The binder covers a patch of the S-Ena type endospore appendage from Bacillus thuringiensis made of β-strands and their neighbouring loops. The patch offers backbone for hydrogen bonding, nonpolar side chains for packing and a few charges.

Target sequence: MSTCKKIIYSKANPACCPNPEVIVTENCQDLINISDTTTPTTIWRSPNSYISFTFFVNPEAISPASLVITNNNATLPAIIVQPGTSVTRTFRGITLITVAATDAGETTSGRLCFKLYKQVTL

The starting design is a 118-residue nanobody: EVQLQASGGGLVQPGGSLRLSCAASGIIVSTFAMSWYRQAPGKQREVVATILPTGRAAYQDSVEGRFTISRDMAKNTVYLQMNSLKPEDTAVYFCNAQNKGEDAKKYWGQGTQVTVSS

The predicted pose of the binder on its target:
């Protein structure tokens, strides 16, 4: 039996050389006074190359408005997250995430973290 | 004058279904973000579902997969189909219309009571 050796891979297949590898990239950012009165705030945008996109979002309990998280797949519903709660979701095949407050004239603050799962390509 | 008339509430058993209606006049529902809010006793009012001017729906996590927001532009009416109702869905439900921009408008309908109990 042989163990495949990879410089950039996360694991090896003992029976043969390598399965496609997945790179995980993680980022967190503060959401500060996200509003509904302008173009939705872009959280992430990328050329279509990701296997999946997982995010965690936690709007502050004191925020007067809920947060709406929208992706570029119009067949999927957007997600509303109440102040003081959190949501984790995974999407596939998306290239854009935006956020906005649900209520006109009000804002939402909080934190959003996401993980990107990308198959290694040459 | 803008009016949002909510109806369709009632008493149902757990697991039951209800459909709420919000008939609008004085606005065109497709040019507003139309939302359903709910307020349970002793709790703050919360947004449950929104249908955007584009027709894109948004849901709070606790109702996603159970509730469906839709609109009928010929009748200028927004619906909330509520399936698999749970006791925690008990609340007064309110229809809301909002648009964006410098002169954003926000309109509220009167509430309709939904009660889920055995």

All structures and effects on binding here are computed, with none measured in a laboratory. Residues are numbered sequentially along each chain, without an antibody numbering scheme. Each mutant is made from, and compared with, the best design so far, called the template.

## Mutant 1: CDR2 position 56

Is it true that p.Arg56Asn would leave binding unaffected? No, predicted binding drops sharply. The binder's Arg56 hydrogen-bonds to the backbone of target Asn71, Asn73 and Leu76 and rests against Ala74. Asparagine is probably too short to replace these bonds, and no reliable pose emerges.

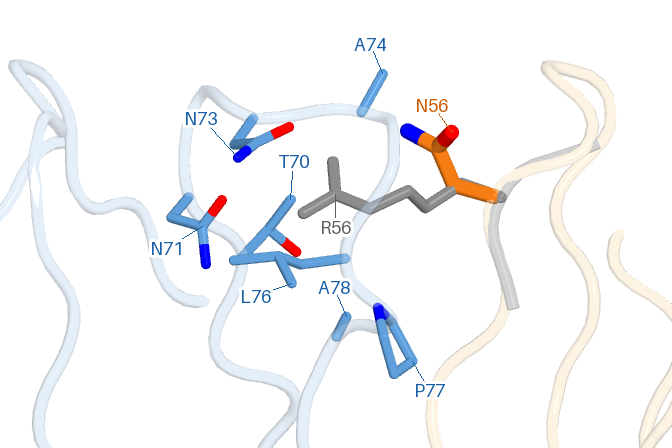
p.Arg56Asn overlaid on the earlier pose near target Asn71, Asn73 and Leu76, with the old side chain gray, the new one orange and target residues blue. Each close-up shows one of several predicted models, with close polar atoms joined by dashes; the description keeps to bonds found in a majority of the models.

## Mutant 2: CDR2 position 56

What is the binding outcome of p.Arg56Ala? A large predicted reduction, again without a dependable pose. A methyl group presumably gives up arginine's hydrogen bonds while offering too little packing in return.

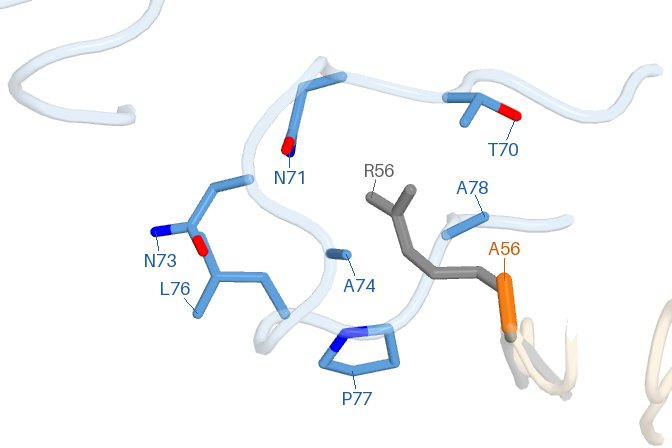
p.Arg56Ala overlaid on the earlier pose near target Asn71, Asn73 and Leu76.

## Mutant 3: CDR2 position 57

What does p.Ala57Pro do to the strength of the complex? It strengthens it in the model. Proline keeps alanine's backbone hydrogen bond with target Ala78 and adds packing against Pro77, while the binder's Arg56 gains contact with target Thr70. The ring may also steady the backbone for pairing. This mutant becomes the template.

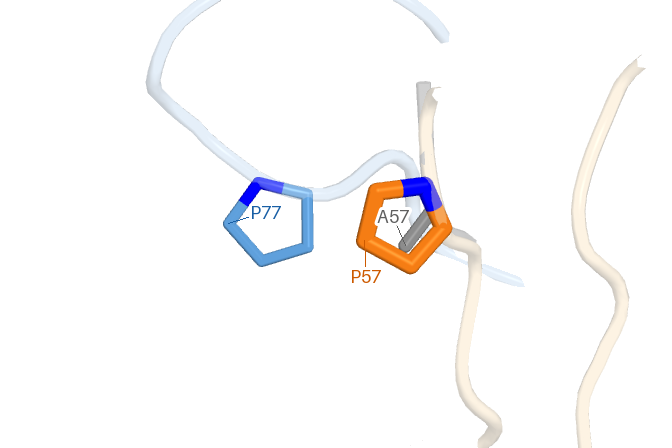
p.Ala57Pro beside target Pro77.

## Mutant 4: CDR3 position 98

Would p.Gln98Trp leave binding unaffected? No, binding is predicted to drop. Glutamine lies against target Asp103 and hydrogen-bonds to the Ala104 backbone. Tryptophan touches Thr37 and Thr102 through Ala104, but bonds to the Thr102 backbone instead. The binder's Lys100 also stops packing against target Asp36, and its Lys106 loses a bond to target Ala104, suggesting that the bulk disturbs CDR3.

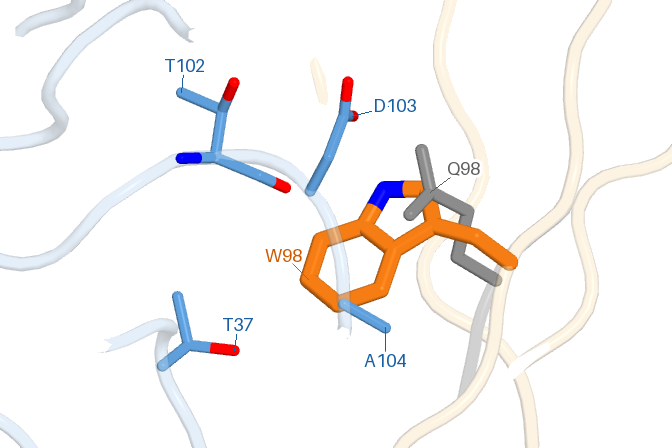
p.Gln98Trp among target Thr37, Thr102, Asp103 and Ala104.

## Mutant 5: CDR2 position 59

What is the binding outcome of p.Tyr59Lys? A steep predicted reduction, with no trustworthy pose. Tyrosine sits against target Pro77 while its backbone pairs with Ala78 and Ile80. Flexible, charged lysine is probably a poor substitute for a flat ring against proline.

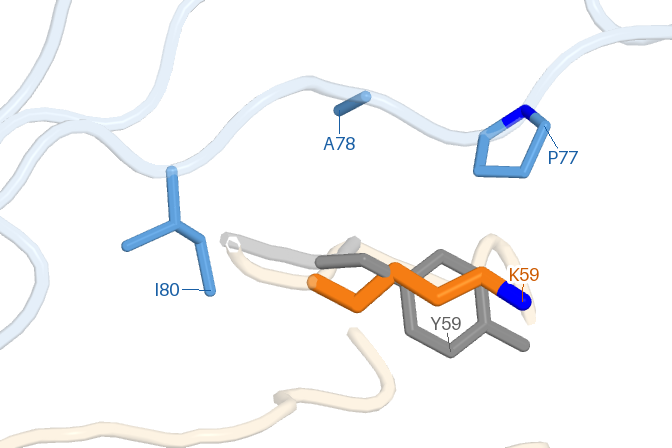
p.Tyr59Lys near target Pro77, Ala78 and Ile80.

## Mutant 6: CDR3 position 104

What does the binder edit p.Ala104Val do to the complex? It is predicted to strengthen it. The original alanine has no steady contact, whereas valine reaches the target's own Ala104. This nonpolar contact seems to outweigh the losses: binder Arg56 leaves target Thr70, and binder Lys100 loses its packing and salt bridge with target Asp36. The template now carries Pro57 and Val104.

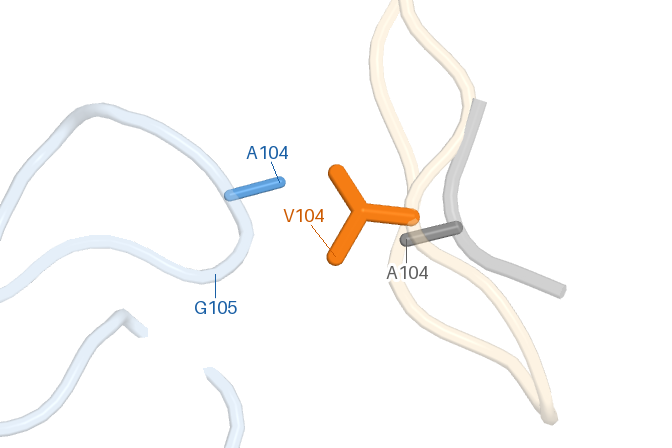
p.Ala104Val near target Ala104 and Gly105, with the old binder overlaid on the new pose.

## Mutant 7: CDR3 position 99

Is it true that p.Asn99Thr would leave binding unaffected? No, computed binding drops. Both side chains only graze target Ala104, and the binder's Lys106 actually gains packing there. The contacts do not explain the decline.

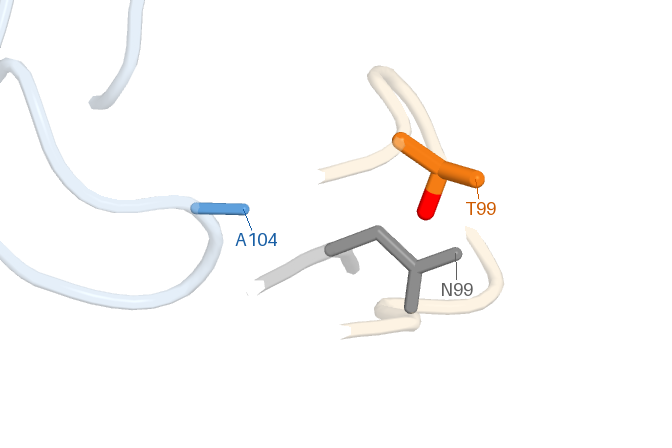
p.Asn99Thr near target Ala104.

## Mutant 8: CDR3 position 104

What is the binding outcome of p.Val104Pro? A predicted reduction. Proline meets target Ala104 as valine does, and the binder's Lys100 and Lys106 gain packing against target Asp36 and Ala104, respectively. The contacts offer no explanation, though proline may constrain this loop unfavorably.

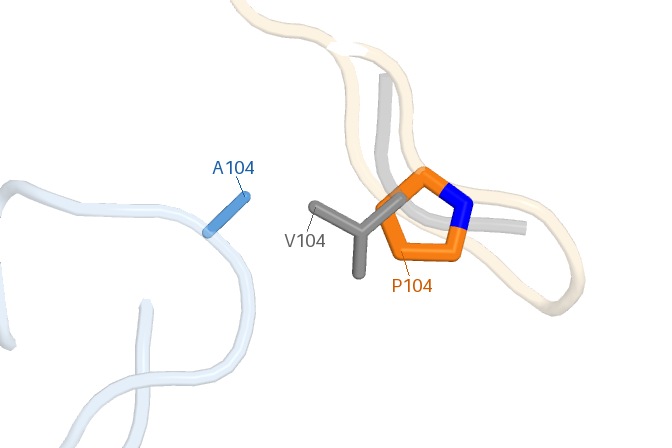
p.Val104Pro beside target Ala104, with the old binder overlaid on the new pose.

## Mutant 9: CDR2 position 56

What does p.Arg56Leu do to the strength of the complex? It strengthens the modelled complex. In the current template, arginine no longer makes its early hydrogen bonds and only brushes target Val68, Thr75, Leu76 and Ala78. Leucine settles against Val68 and Thr75, plausibly supplying nonpolar bulk that asparagine and alanine lack, although those were tried on an earlier template. Leu56 joins Pro57 and Val104 in the template.

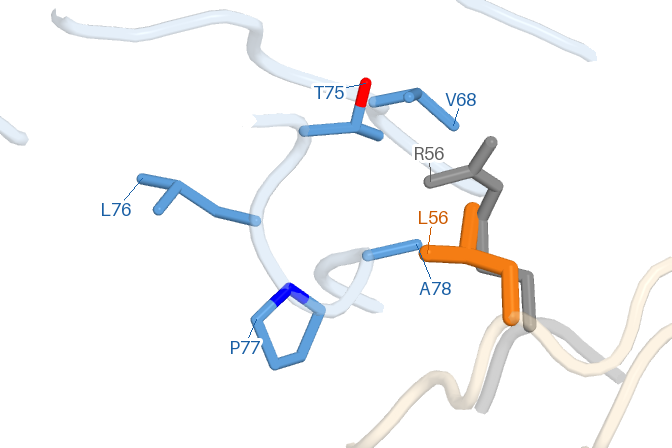
p.Arg56Leu beside target Val68, Thr75 and Leu76.

## Mutant 10: CDR2 position 58

Would p.Ala58Leu leave binding unaffected? No, expected binding falls sharply, and the binder cannot be placed with confidence. Alanine nestles against target Ala78 and Ile80, between two binder residues that pair with the target's backbone. A larger side chain probably forces the chains apart.

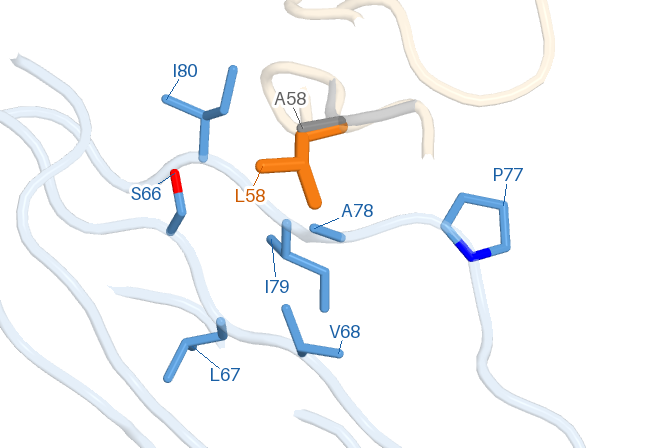
p.Ala58Leu overlaid on the earlier pose near target Val68, Ala78 and Ile80.

## Mutant 11: CDR2 position 56

What is the binding outcome of p.Leu56Phe? A predicted reduction. Phenylalanine keeps leucine's contacts with target Val68 and Thr75 and adds Leu76, Pro77 and Ala78. The binder's Gln98 and Lys100 also gain packing, but its Leu52 loses target Thr37. The ring may shift the binder's seating, so touching more need not mean fitting better.

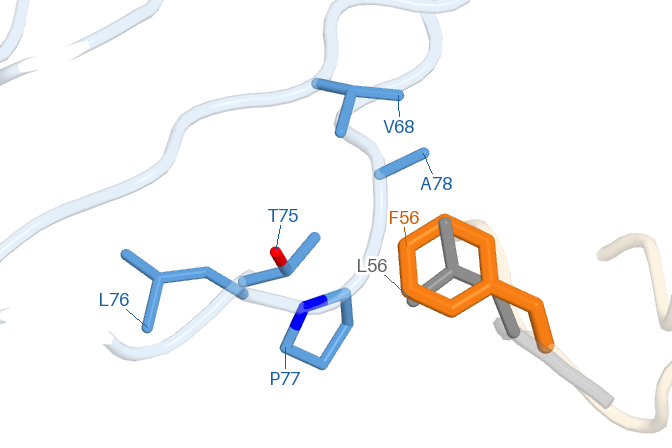
p.Leu56Phe beside target Val68 and Thr75 through Ala78.

## Mutant 12: CDR3 position 99

What does p.Asn99Ile do to the strength of the complex? Nothing notable is predicted. Like asparagine, isoleucine scarcely reaches target Ala104, so its nonpolar surface probably has little to pack against. The template keeps Asn99.

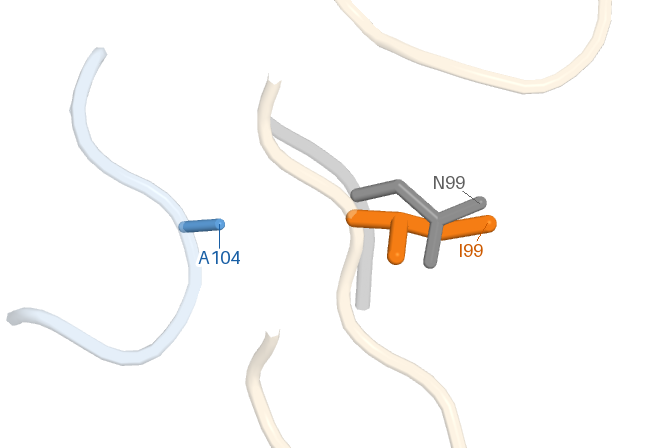
p.Asn99Ile near target Ala104.

## Mutant 13: CDR3 position 99

Is it true that p.Asn99Val would leave binding unaffected? Yes, predicted binding is essentially unchanged, and the template stays. Valine also just skims target Ala104, while the binder's framework Gln60 gains contact with target Ile80. Since valine and isoleucine are tolerated, branching alone is unlikely to explain threonine's result.

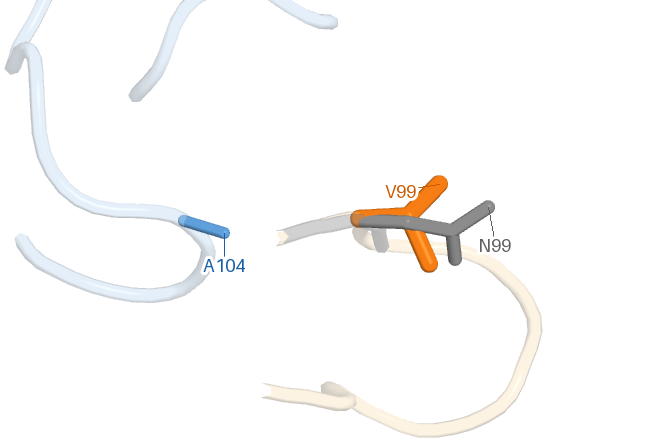
p.Asn99Val near target Ala104.

## Mutant 14: CDR3 position 98

What is the binding outcome of p.Gln98Leu? A large predicted reduction, leaving no credible pose. Glutamine's amide hydrogen-bonds to the backbone of target Ala104. Leucine's side chain cannot, which probably removes an anchor for CDR3.

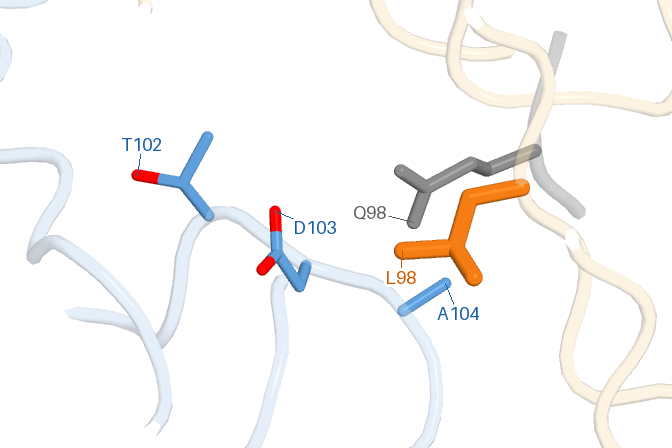
p.Gln98Leu near target Thr102, Asp103 and Ala104.

## Mutant 15: CDR3 position 98

What does p.Gln98His do to the complex? It greatly weakens it in the model. Histidine lies against target Ala104 but, although polar, does not reproduce the bond to its backbone. All three replacements lack that bond, suggesting that glutamine's reach and geometry matter.

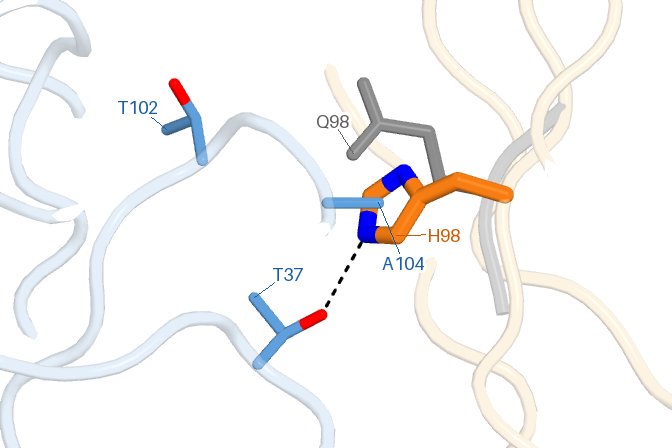
p.Gln98His near target Thr37, Thr102 and Ala104, with the old binder overlaid on the new pose.

## Mutant 16: CDR2 position 59

Would p.Tyr59Glu leave binding unaffected? No, predicted binding drops. Backbone pairing with target Ala78 and Ile80 survives, but packing against Pro77 is lost. The binder's Gln60 gains contact with target Gln82, and its Asp61 a backbone bond with Ile80, apparently without compensating. Both charges fare worse here, which points to the value of tyrosine's ring.

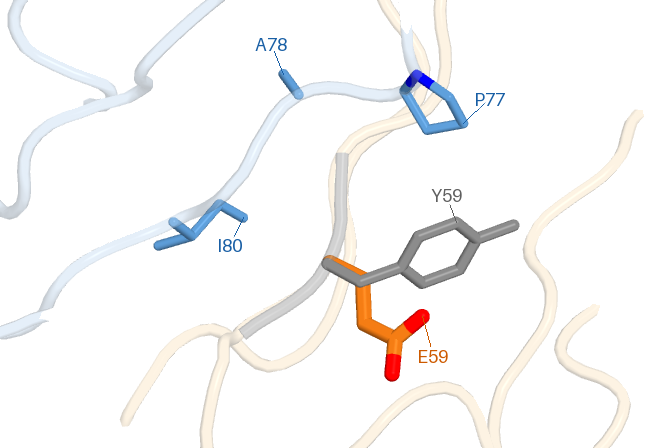
p.Tyr59Glu near target Pro77, Ala78 and Ile80.

## Mutant 17: CDR2 position 58

What is the binding outcome of p.Ala58Phe? A severe predicted reduction, with no convincing pose. As with leucine, the space alanine fills against target Ala78 and Ile80 appears too tight for the new side chain.

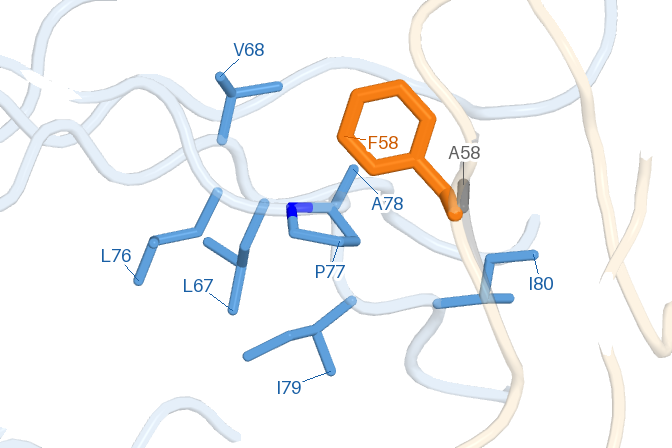
p.Ala58Phe overlaid on the earlier pose near target Val68, Ala78 and Ile80.

## Mutant 18: CDR3 position 106

What does p.Lys106His do to the strength of the complex? It is predicted to weaken it greatly, and no reliable pose is found. Lysine lies against target Ala104, hydrogen-bonds to its backbone and forms a salt bridge with Glu106. Shorter and mostly uncharged, histidine probably cannot do all this.

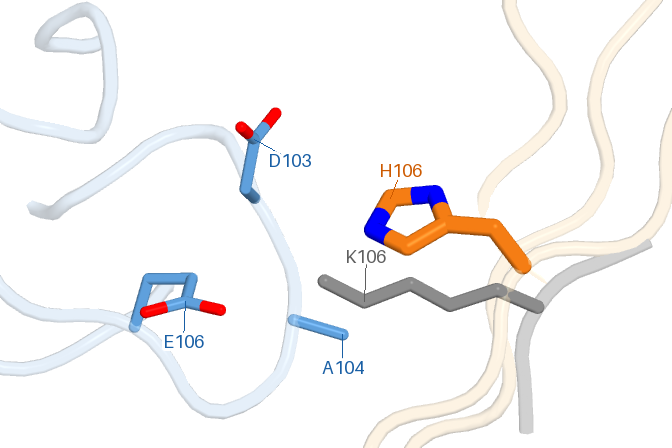
p.Lys106His overlaid on the earlier pose near target Asp103, Ala104 and Glu106.

## What this target wants

The best design is mutant 9, carrying p.Arg56Leu, p.Ala57Pro and p.Ala104Val. It is predicted to bind far better than the start, with a confidently modelled interface.

Its sequence is: EVQLQASGGGLVQPGGSLRLSCAASGIIVSTFAMSWYRQAPGKQREVVATILPTGLPAYQDSVEGRFTISRDMAKNTVYLQMNSLKPEDTAVYFCNAQNKGEDVKKYWGQGTQVTVSS

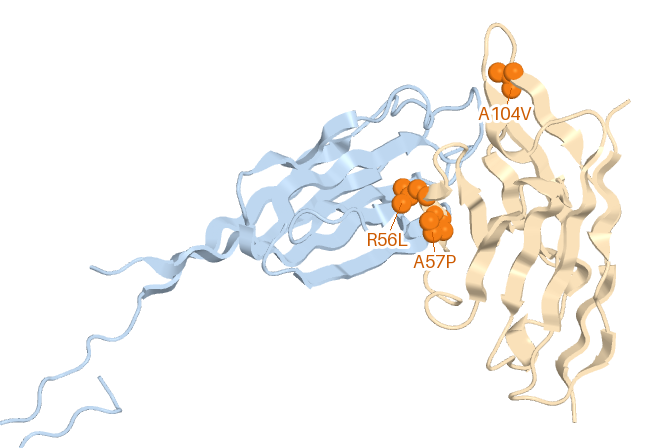
The whole final complex, with the target pale blue, the binder pale orange and the side chains that differ from the start as orange spheres.

The predictions favor a CDR2 that pairs its backbone with target Ala78 and Ile80. On the binder, that means medium-sized, nonpolar leucine at 56 against target Val68 and Thr75, small alanine at 58, and proline at 57 and tyrosine at 59 against target Pro77.

In CDR3, they favor Gln98 and Lys106 bonding to the backbone of target Ala104, Val104 packing against that same residue, and the positive charge of Lys106 meeting target Glu106. Binder position 99 offers no gain from the edits tried.

Around these, the binder's Tyr37 hydrogen-bonds to target Asp103, Val47 meets Pro64, Ile80 and Gln82, Leu52 meets Thr37, Asp61 forms a salt bridge with Arg89, and Lys100 rests on Gly105. These positions are never edited, so their importance is untested.

The predictions disfavor bulk at binder position 58, charge at 59, and alanine, asparagine or phenylalanine at 56. They also disfavor replacing Gln98, and placing threonine at 99, proline at 104 or histidine at 106. Overall, they reward a close fit and well-placed hydrogen bonds over simply touching more of the target.